Client: My target is the small subunit of molybdopterin converting factor from Thermoproteus: MRVKVRIMAPLYFGLDSVDQIRLELELPEGSTVEDVIDKIDSLYKGFKNKIIKNNKIIDMHDILVNGRSIDFLEGLKTKIKDNDLIIIVSPFGG

The starting design is an 85-residue minibinder: PSPEEKIREKQRMQALAILAFKKTMPDVVREVEEFQKENGEPDPELIKELKEKLNKLFQEFLEFLPKDYKNFLKDLARKGGGEGQ

This is the structural model for those sequences.
Amino acid sequence: MRVKVRIMAPLYFGLDSVDQIRLELELPEGSTVEDVIDKIDSLYKGFKNKIIKNNKIIDMHDILVNGRSIDFLEGLKTKIKDNDLIIIVSPFGG
Amino acid sequence: PSPEEKIREKQRMQALAILAFKKTMPDVVREVEEFQKENGEPDPELIKELKEKLNKLFQEFLEFLPKDYKNFLKDLARKGGGEGQ
Repeated sequence: MRVKVRIMAPLYFGLDSVDQIRLELELPEGSTVEDVIDKIDSLYKGFKNKIIKNNKIIDMHDILVNGRSIDFLEGLKTKIKDNDLIIIVSPFGG
Repeated sequence: PSPEEKIREKQRMQALAILAFKKTMPDVVREVEEFQKENGEPDPELIKELKEKLNKLFQEFLEFLPKDYKNFLKDLARKGGGEGQ
């Protein structure tokens, strides 16, 4: 399945890149939000460690699935669907 | 640079990143709105929730910074310029 990702991590990618990091990822059926983060980490080594600690999203960071925070869903275990829009908010990226 | 100067520089870069985040918030909302139109019906309540979440994150980011950087960001937002340029 294929998902669209927008990453807002200006400290990690540079201040001008907040709107410039857009990905389309191919993932197995049944993948979760954490699997999306793992895929991004494979492309941008170190990304996962800047946003996840102790199996949880670091404070003041968020991940949105179709505009809804994973805090209102199943957190990192939230299952994704084909054509989902994933937005990652990580202004402190480090 | 001293440890104190390294902390201060990190805080300055964080303040600039928060300003960049604030400037892109309308584009994020628009992207979710476009997603809704392409994949179903518009959901104004979800859009309202998203706007409130983004603004809450922005306020939390401001409170994380020292008071002088909070005032600095308010000044930059008013004047449209900044040290990051």

How does it sit?

Consultant: All structures and outcomes here are computed predictions, untested by experiment. Two binder helices lie against the target. On the first, F21 and V28 meet target M8, V32 rests on target G67, F35 covers target L85, and E31 forms salt bridges with target R6 and R22. On the second, L46 and E49 meet target R68, K53 pairs with target D62, and F61 and F64 lie against target M60 and F92.

Client: With that as the parent, what does L16F/V32I/L50F do to the binder?

Consultant: It is predicted to be strongly deleterious. In the parent, V32 sits against target G67, L50 grazes target L64 and G67, and L16 has no lasting contact. The variant cannot be placed reliably. Contact with glycine means lying close to backbone, so larger side chains may lack room.

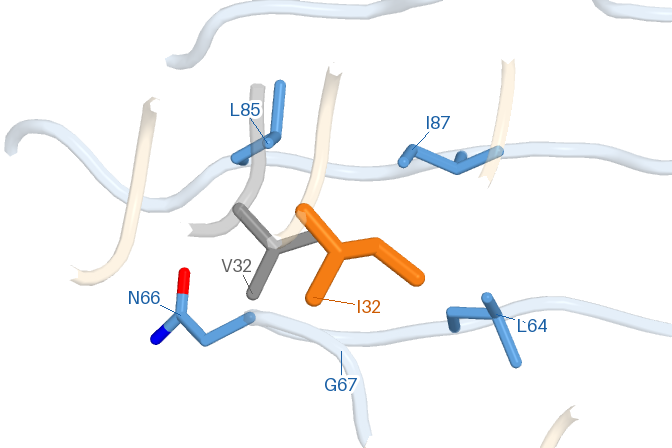
V32I near target L64, G67 and I87, with the old side chain gray, the new one orange and target residues blue. Here and below, any dashes link polar atoms that lie close in one sampled model; the description keeps to bonds found in a majority of the models.

Client: And A17F/L50W?

Consultant: Expect a much weaker binder. A17 rested against target L11 and L50 skimmed target L64 and G67, but with both aromatic, no dependable pose emerges. Crowding is plausible at either site.

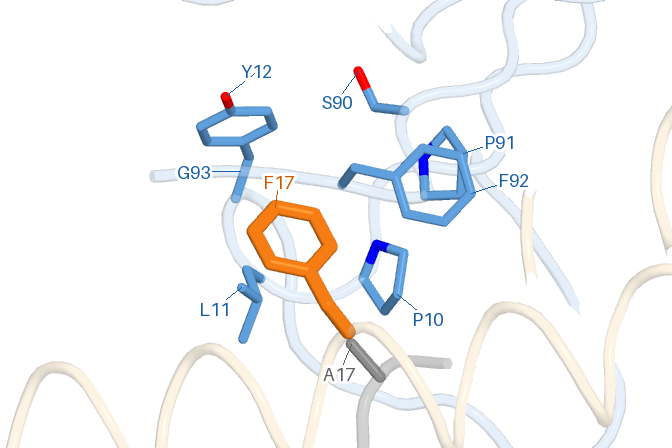
A17F with target L11, P91 and F92.

Client: What about A20N/E52K/K53R?

Consultant: This is predicted to be beneficial, and it becomes the parent. Where K53 paired with target D62, R53 also bridges to target D71 and hydrogen-bonds to target S69. Arginine's broad guanidinium group can serve several partners, making it the likeliest contributor, though it is not isolated here. N20 only brushes target L11 and V18, and position 52 stays out of steady contact.

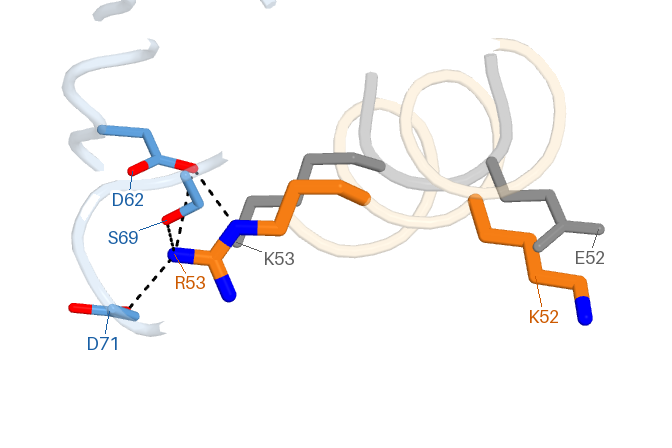
K53R and E52K with target D62, S69 and D71.

Client: How does A17G/Q59K fare?

Consultant: It is expected to be a weaker binder. A17, which meets target F92 in this parent, loses that contact as glycine, and the binder shifts. Position 59 has no steady partner either way. Glycine removes a methyl group and may also loosen the helix.

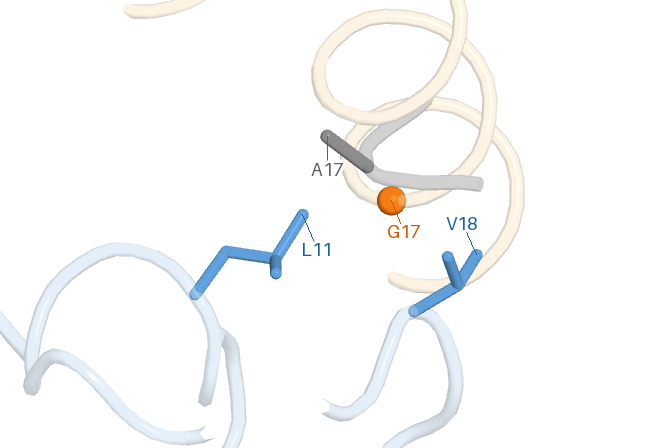
A17G with target L11 and V18, the old binder overlaid on the new pose.

Client: L46K/E60Q?

Consultant: The prediction is strongly deleterious. L46 lay against target G67 and R68, whereas K46 hardly reaches R68. Q60 settles against target M60, but the binder moves and its E38 loses a salt bridge to target K4. A positive charge beside arginine is probably a poor substitute for leucine's nonpolar contact.

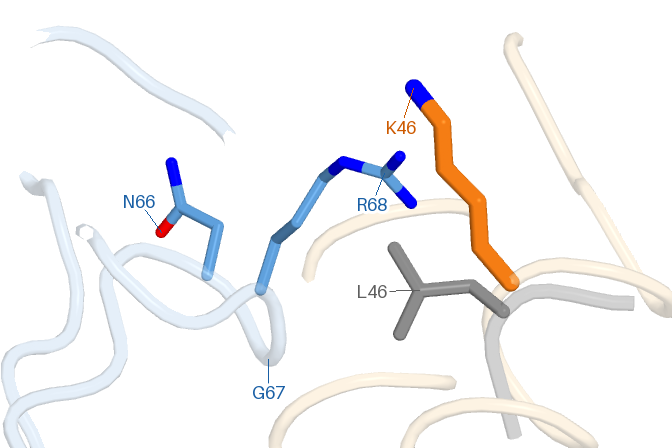
L46K with target N66, G67 and R68.

Client: What happens with E63K/G80Q/Q85S?

Consultant: A weaker binder is expected. None of these positions holds the target before or after, yet the pose changes: F21 replaces T24 against target M8, while E31 and F35 lose packing against target R6 and L85. Local contacts don't explain why.

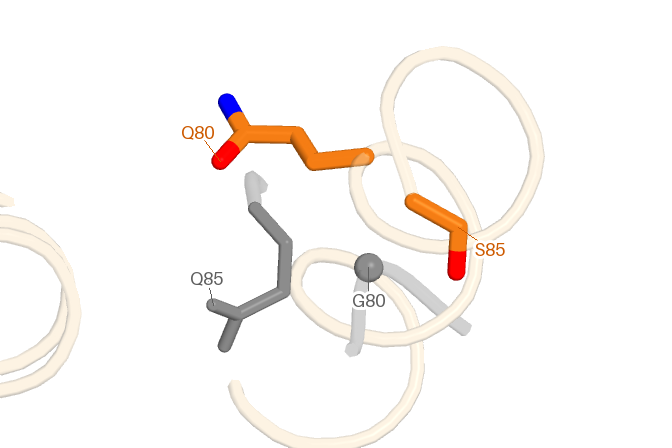
Q85S and G80Q, the old binder overlaid on the new pose, with no target residue near enough to draw.

Client: And F21L/K23E/E60D?

Consultant: That is predicted to be strongly deleterious. L21 actually engages target P91 more than F21 did, but E23 loses lysine's faint contact with target D19, D60 still only grazes target M60, and the binder shifts. Repulsion between E23 and target D19 could contribute, as could losing the aromatic ring.

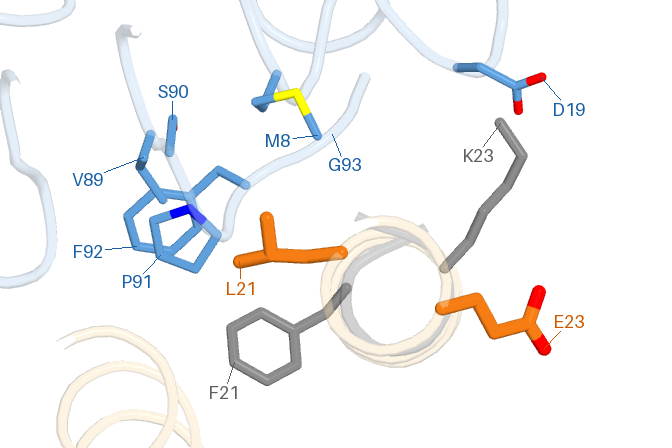
F21L and K23E with target M8, D19 and P91.

Client: What about P42E/D43N, in the binder's loop?

Consultant: It is predicted to be neutral, so the parent stays. Position 42 has no steady partner either way, and N43 gives up aspartate's marginal contact with target R68, which apparently matters little.

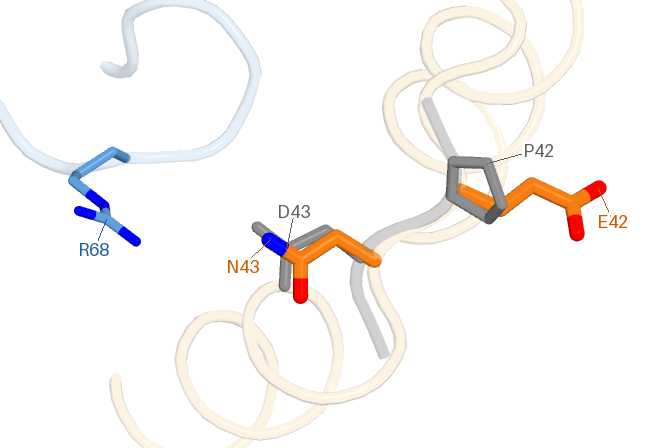
D43N and P42E with target R68.

Client: N20I/V32H/L46D?

Consultant: This is expected to be a far weaker binder, with no trustworthy pose. N20 was peripheral, but V32 and L46 both covered target G67. Polar replacements probably spoil that nonpolar contact, even though aspartate might seem a match for target R68.

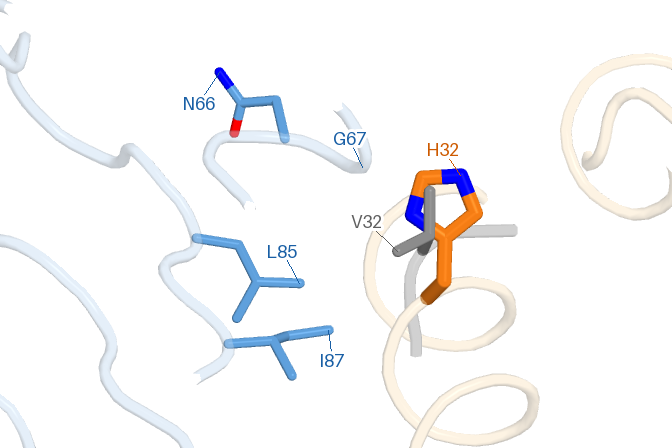
V32H with target N66, G67, L85 and I87.

Client: How about F21L/D43E/L57E?

Consultant: The set is predicted to be strongly deleterious, and its placement is uncertain. F21 and D43 made only glancing contacts, while L57 lay against target M60 and D62. Glutamate there would put like charges together, a plausible cause, although F21L has appeared in a poor variant before.

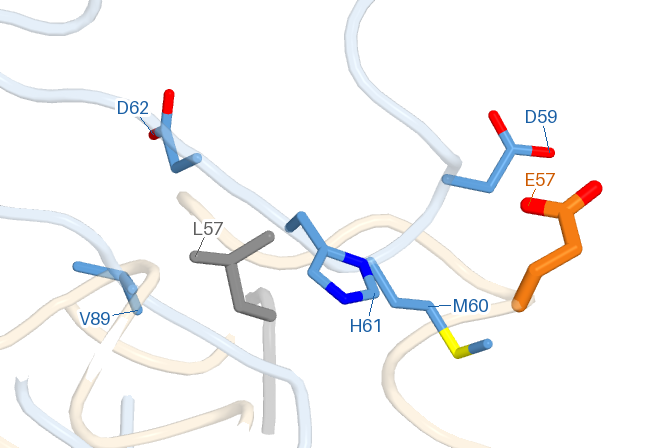
L57E with target M60, H61 and D62, the variant overlaid on the parent's pose.

Client: And N20D/D27P/E31D?

Consultant: Much weaker binding is expected, with no reliable pose. E31 bridged target R6 and R22, and the shorter aspartate may not reach them. N20 and D27 scarcely met the target, but proline within a helix could distort it.

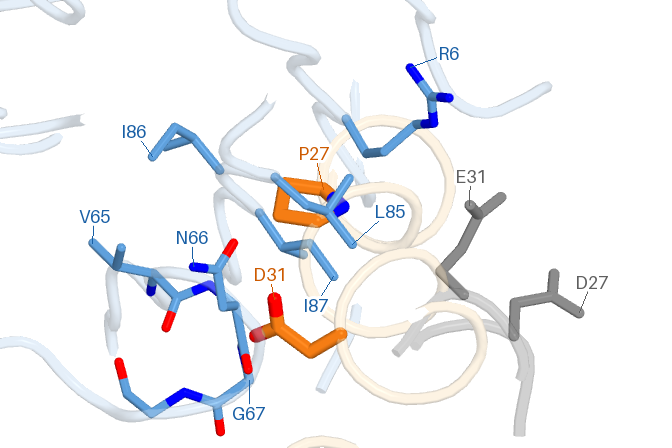
E31D and D27P with target R6, L85 and I87, the variant overlaid on the parent's pose.

Client: What does E31W/L50R/F61Y do?

Consultant: It is predicted to be severely deleterious, and no arrangement is convincing. It removes the acid that paired with target R6 and R22, adds charge near target L64, and puts a hydroxyl on the ring that met target M60, P91 and F92. Any of these could be responsible.

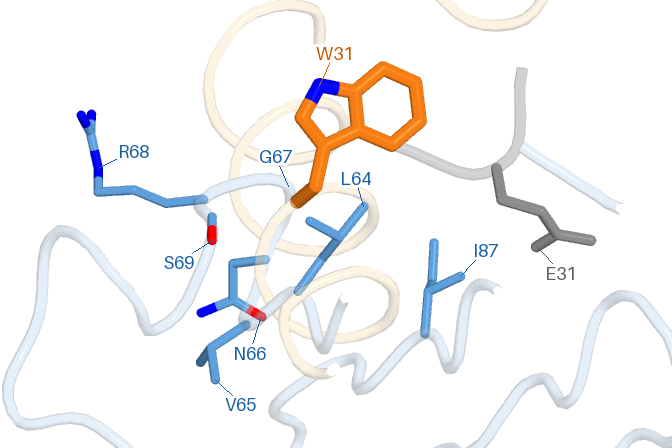
E31W with target L64, G67 and I87, the variant overlaid on the parent's pose.

Client: D27F/F35M/F64L?

Consultant: Expect a weaker binder. M35 keeps target N66 and L85 but loses the ring's contact with target D84. F27 finds no steady partner where aspartate brushed target M8 and Q20, while binder L64 keeps target M60 and adds F92. The binder shifts, separating E38 from target K4 and L57 from target M60, and such losses may outweigh the contacts gained.

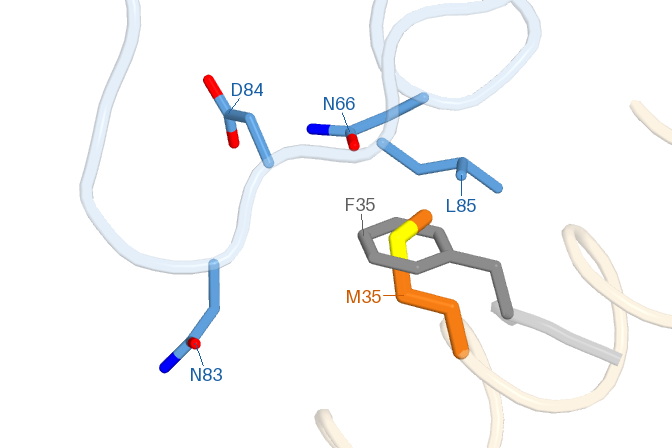
F35M with target N66, D84 and L85.

Client: And L16R/P66K?

Consultant: This is expected to be a much stronger binder, and it becomes the parent. Neither position has a steady target contact before or after, although binder F21 now rests against target P91. Replacing proline may steady the second helix, but the contacts don't explain so large a gain or show which change matters.

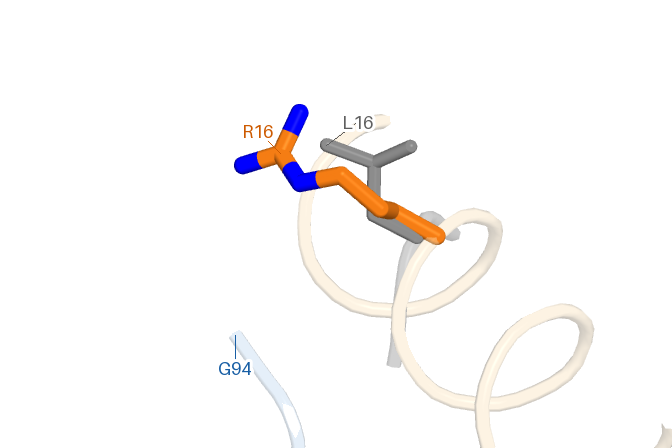
L16R with target G94, the old binder overlaid on the new pose.

Client: What about V28A/L46Y/F64W?

Consultant: It is predicted to be strongly deleterious. Y46 adds hydrogen bonding to the backbone of target G67 and R68, and W64 retains target M60 and F92. However, A28 hardly reaches target M8 and I87, which valine covered. That lost packing may dominate, though the larger rings could carry their own cost.

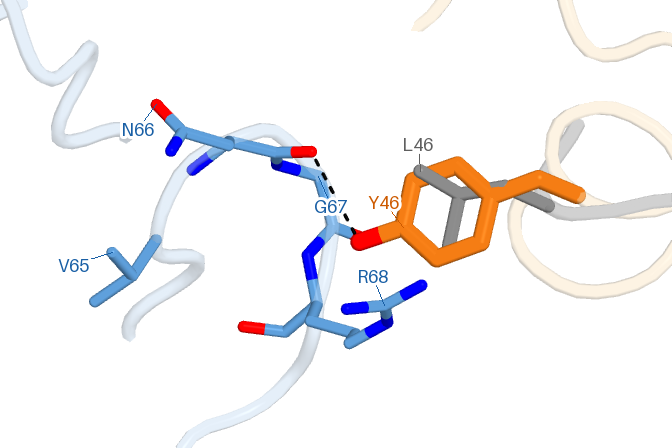
L46Y with target N66, G67 and R68.

Client: And V28I/R53K/F64L?

Consultant: Binding is expected to be weaker. I28 adds target V89 to valine's contacts, and binder L64 still meets target M60 and F92. K53 keeps the bridges to target D62 and D71 but loses S69, while binder L57 and F61 lose some packing. This fits a preference for arginine at 53 without proving it.

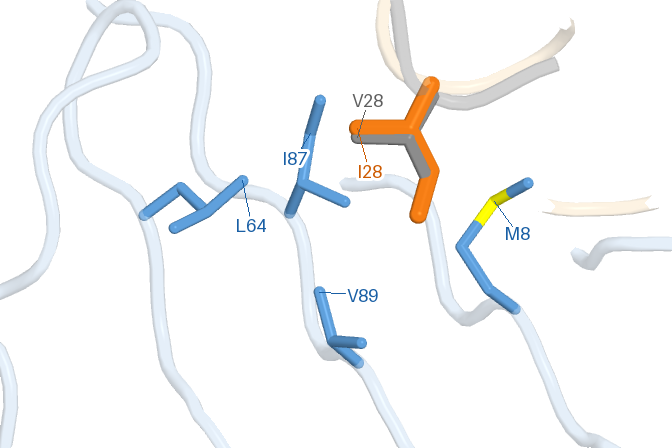
V28I with target M8, I87 and V89.

Client: How does P26K/P44K/Q85S fare?

Consultant: It is predicted to be beneficial and is carried forward. None of these positions steadily touches the target in either design, but binder F21 gains target V89 and S90, and E60 hydrogen-bonds to the backbone of target M60. Since Q85S also appeared in a deleterious variant, the proline replacements seem the likelier contributors, perhaps by letting the helices settle.

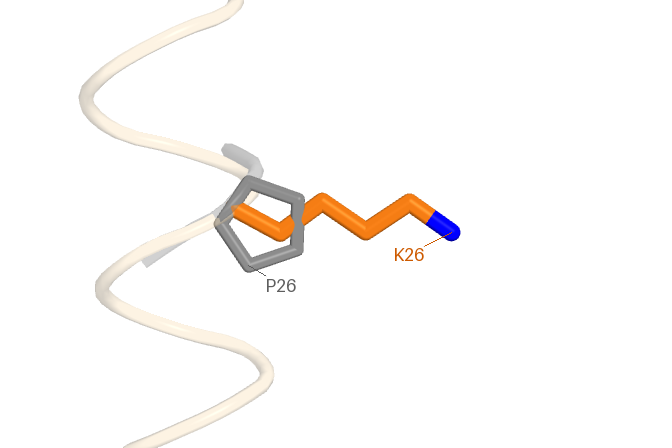
P26K, with no target residue near enough to draw.

Client: Which design is best overall?

Consultant: The one carrying L16R/A20N/P26K/P44K/E52K/K53R/P66K/Q85S. It has a confidently predicted interface and is expected to be a much stronger binder than the start: PSPEEKIREKQRMQARAILNFKKTMKDVVREVEEFQKENGEPDKELIKELKKRLNKLFQEFLEFLKKDYKNFLKDLARKGGGEGS

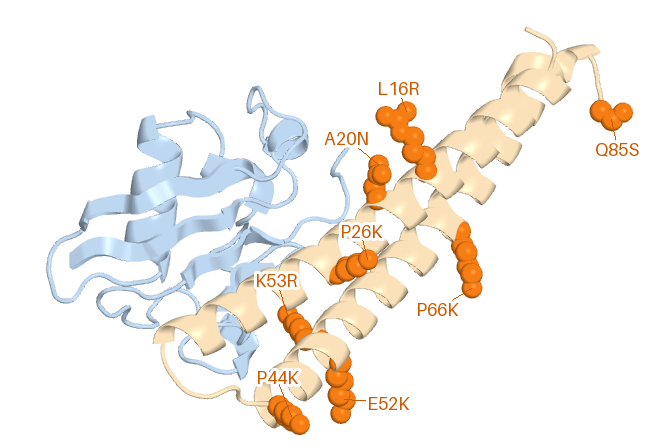
The final complex, with the target pale blue, the binder pale orange and side chains that differ from the start as orange spheres.

Client: So what does this target want from a binder?

Consultant: The predictions favor nonpolar packing bordered by matched charges. That means phenylalanines at binder positions 21, 61 and 64 against target M60 and the V89 to F92 stretch, and another at 35 over target N66 and L85. Medium-sized aliphatic side chains suit 28, 32, 46 and 57, facing target M8 and I87, G67, R68 and M60. Glutamates at 31, 38 and 49 meet target R6 and R22, K4 and R68, while arginine at 53 spans target D62, S69 and D71.

Away from the interface, they favor variants that replace helical prolines with lysine, though added lysines elsewhere do not reliably help. They disfavor extra bulk at binder positions 17, 32 and 50, charge at 46 or 57, shrinking 17 or 28, and replacing E31. Because every variant combines changes, each single-position preference remains an inference.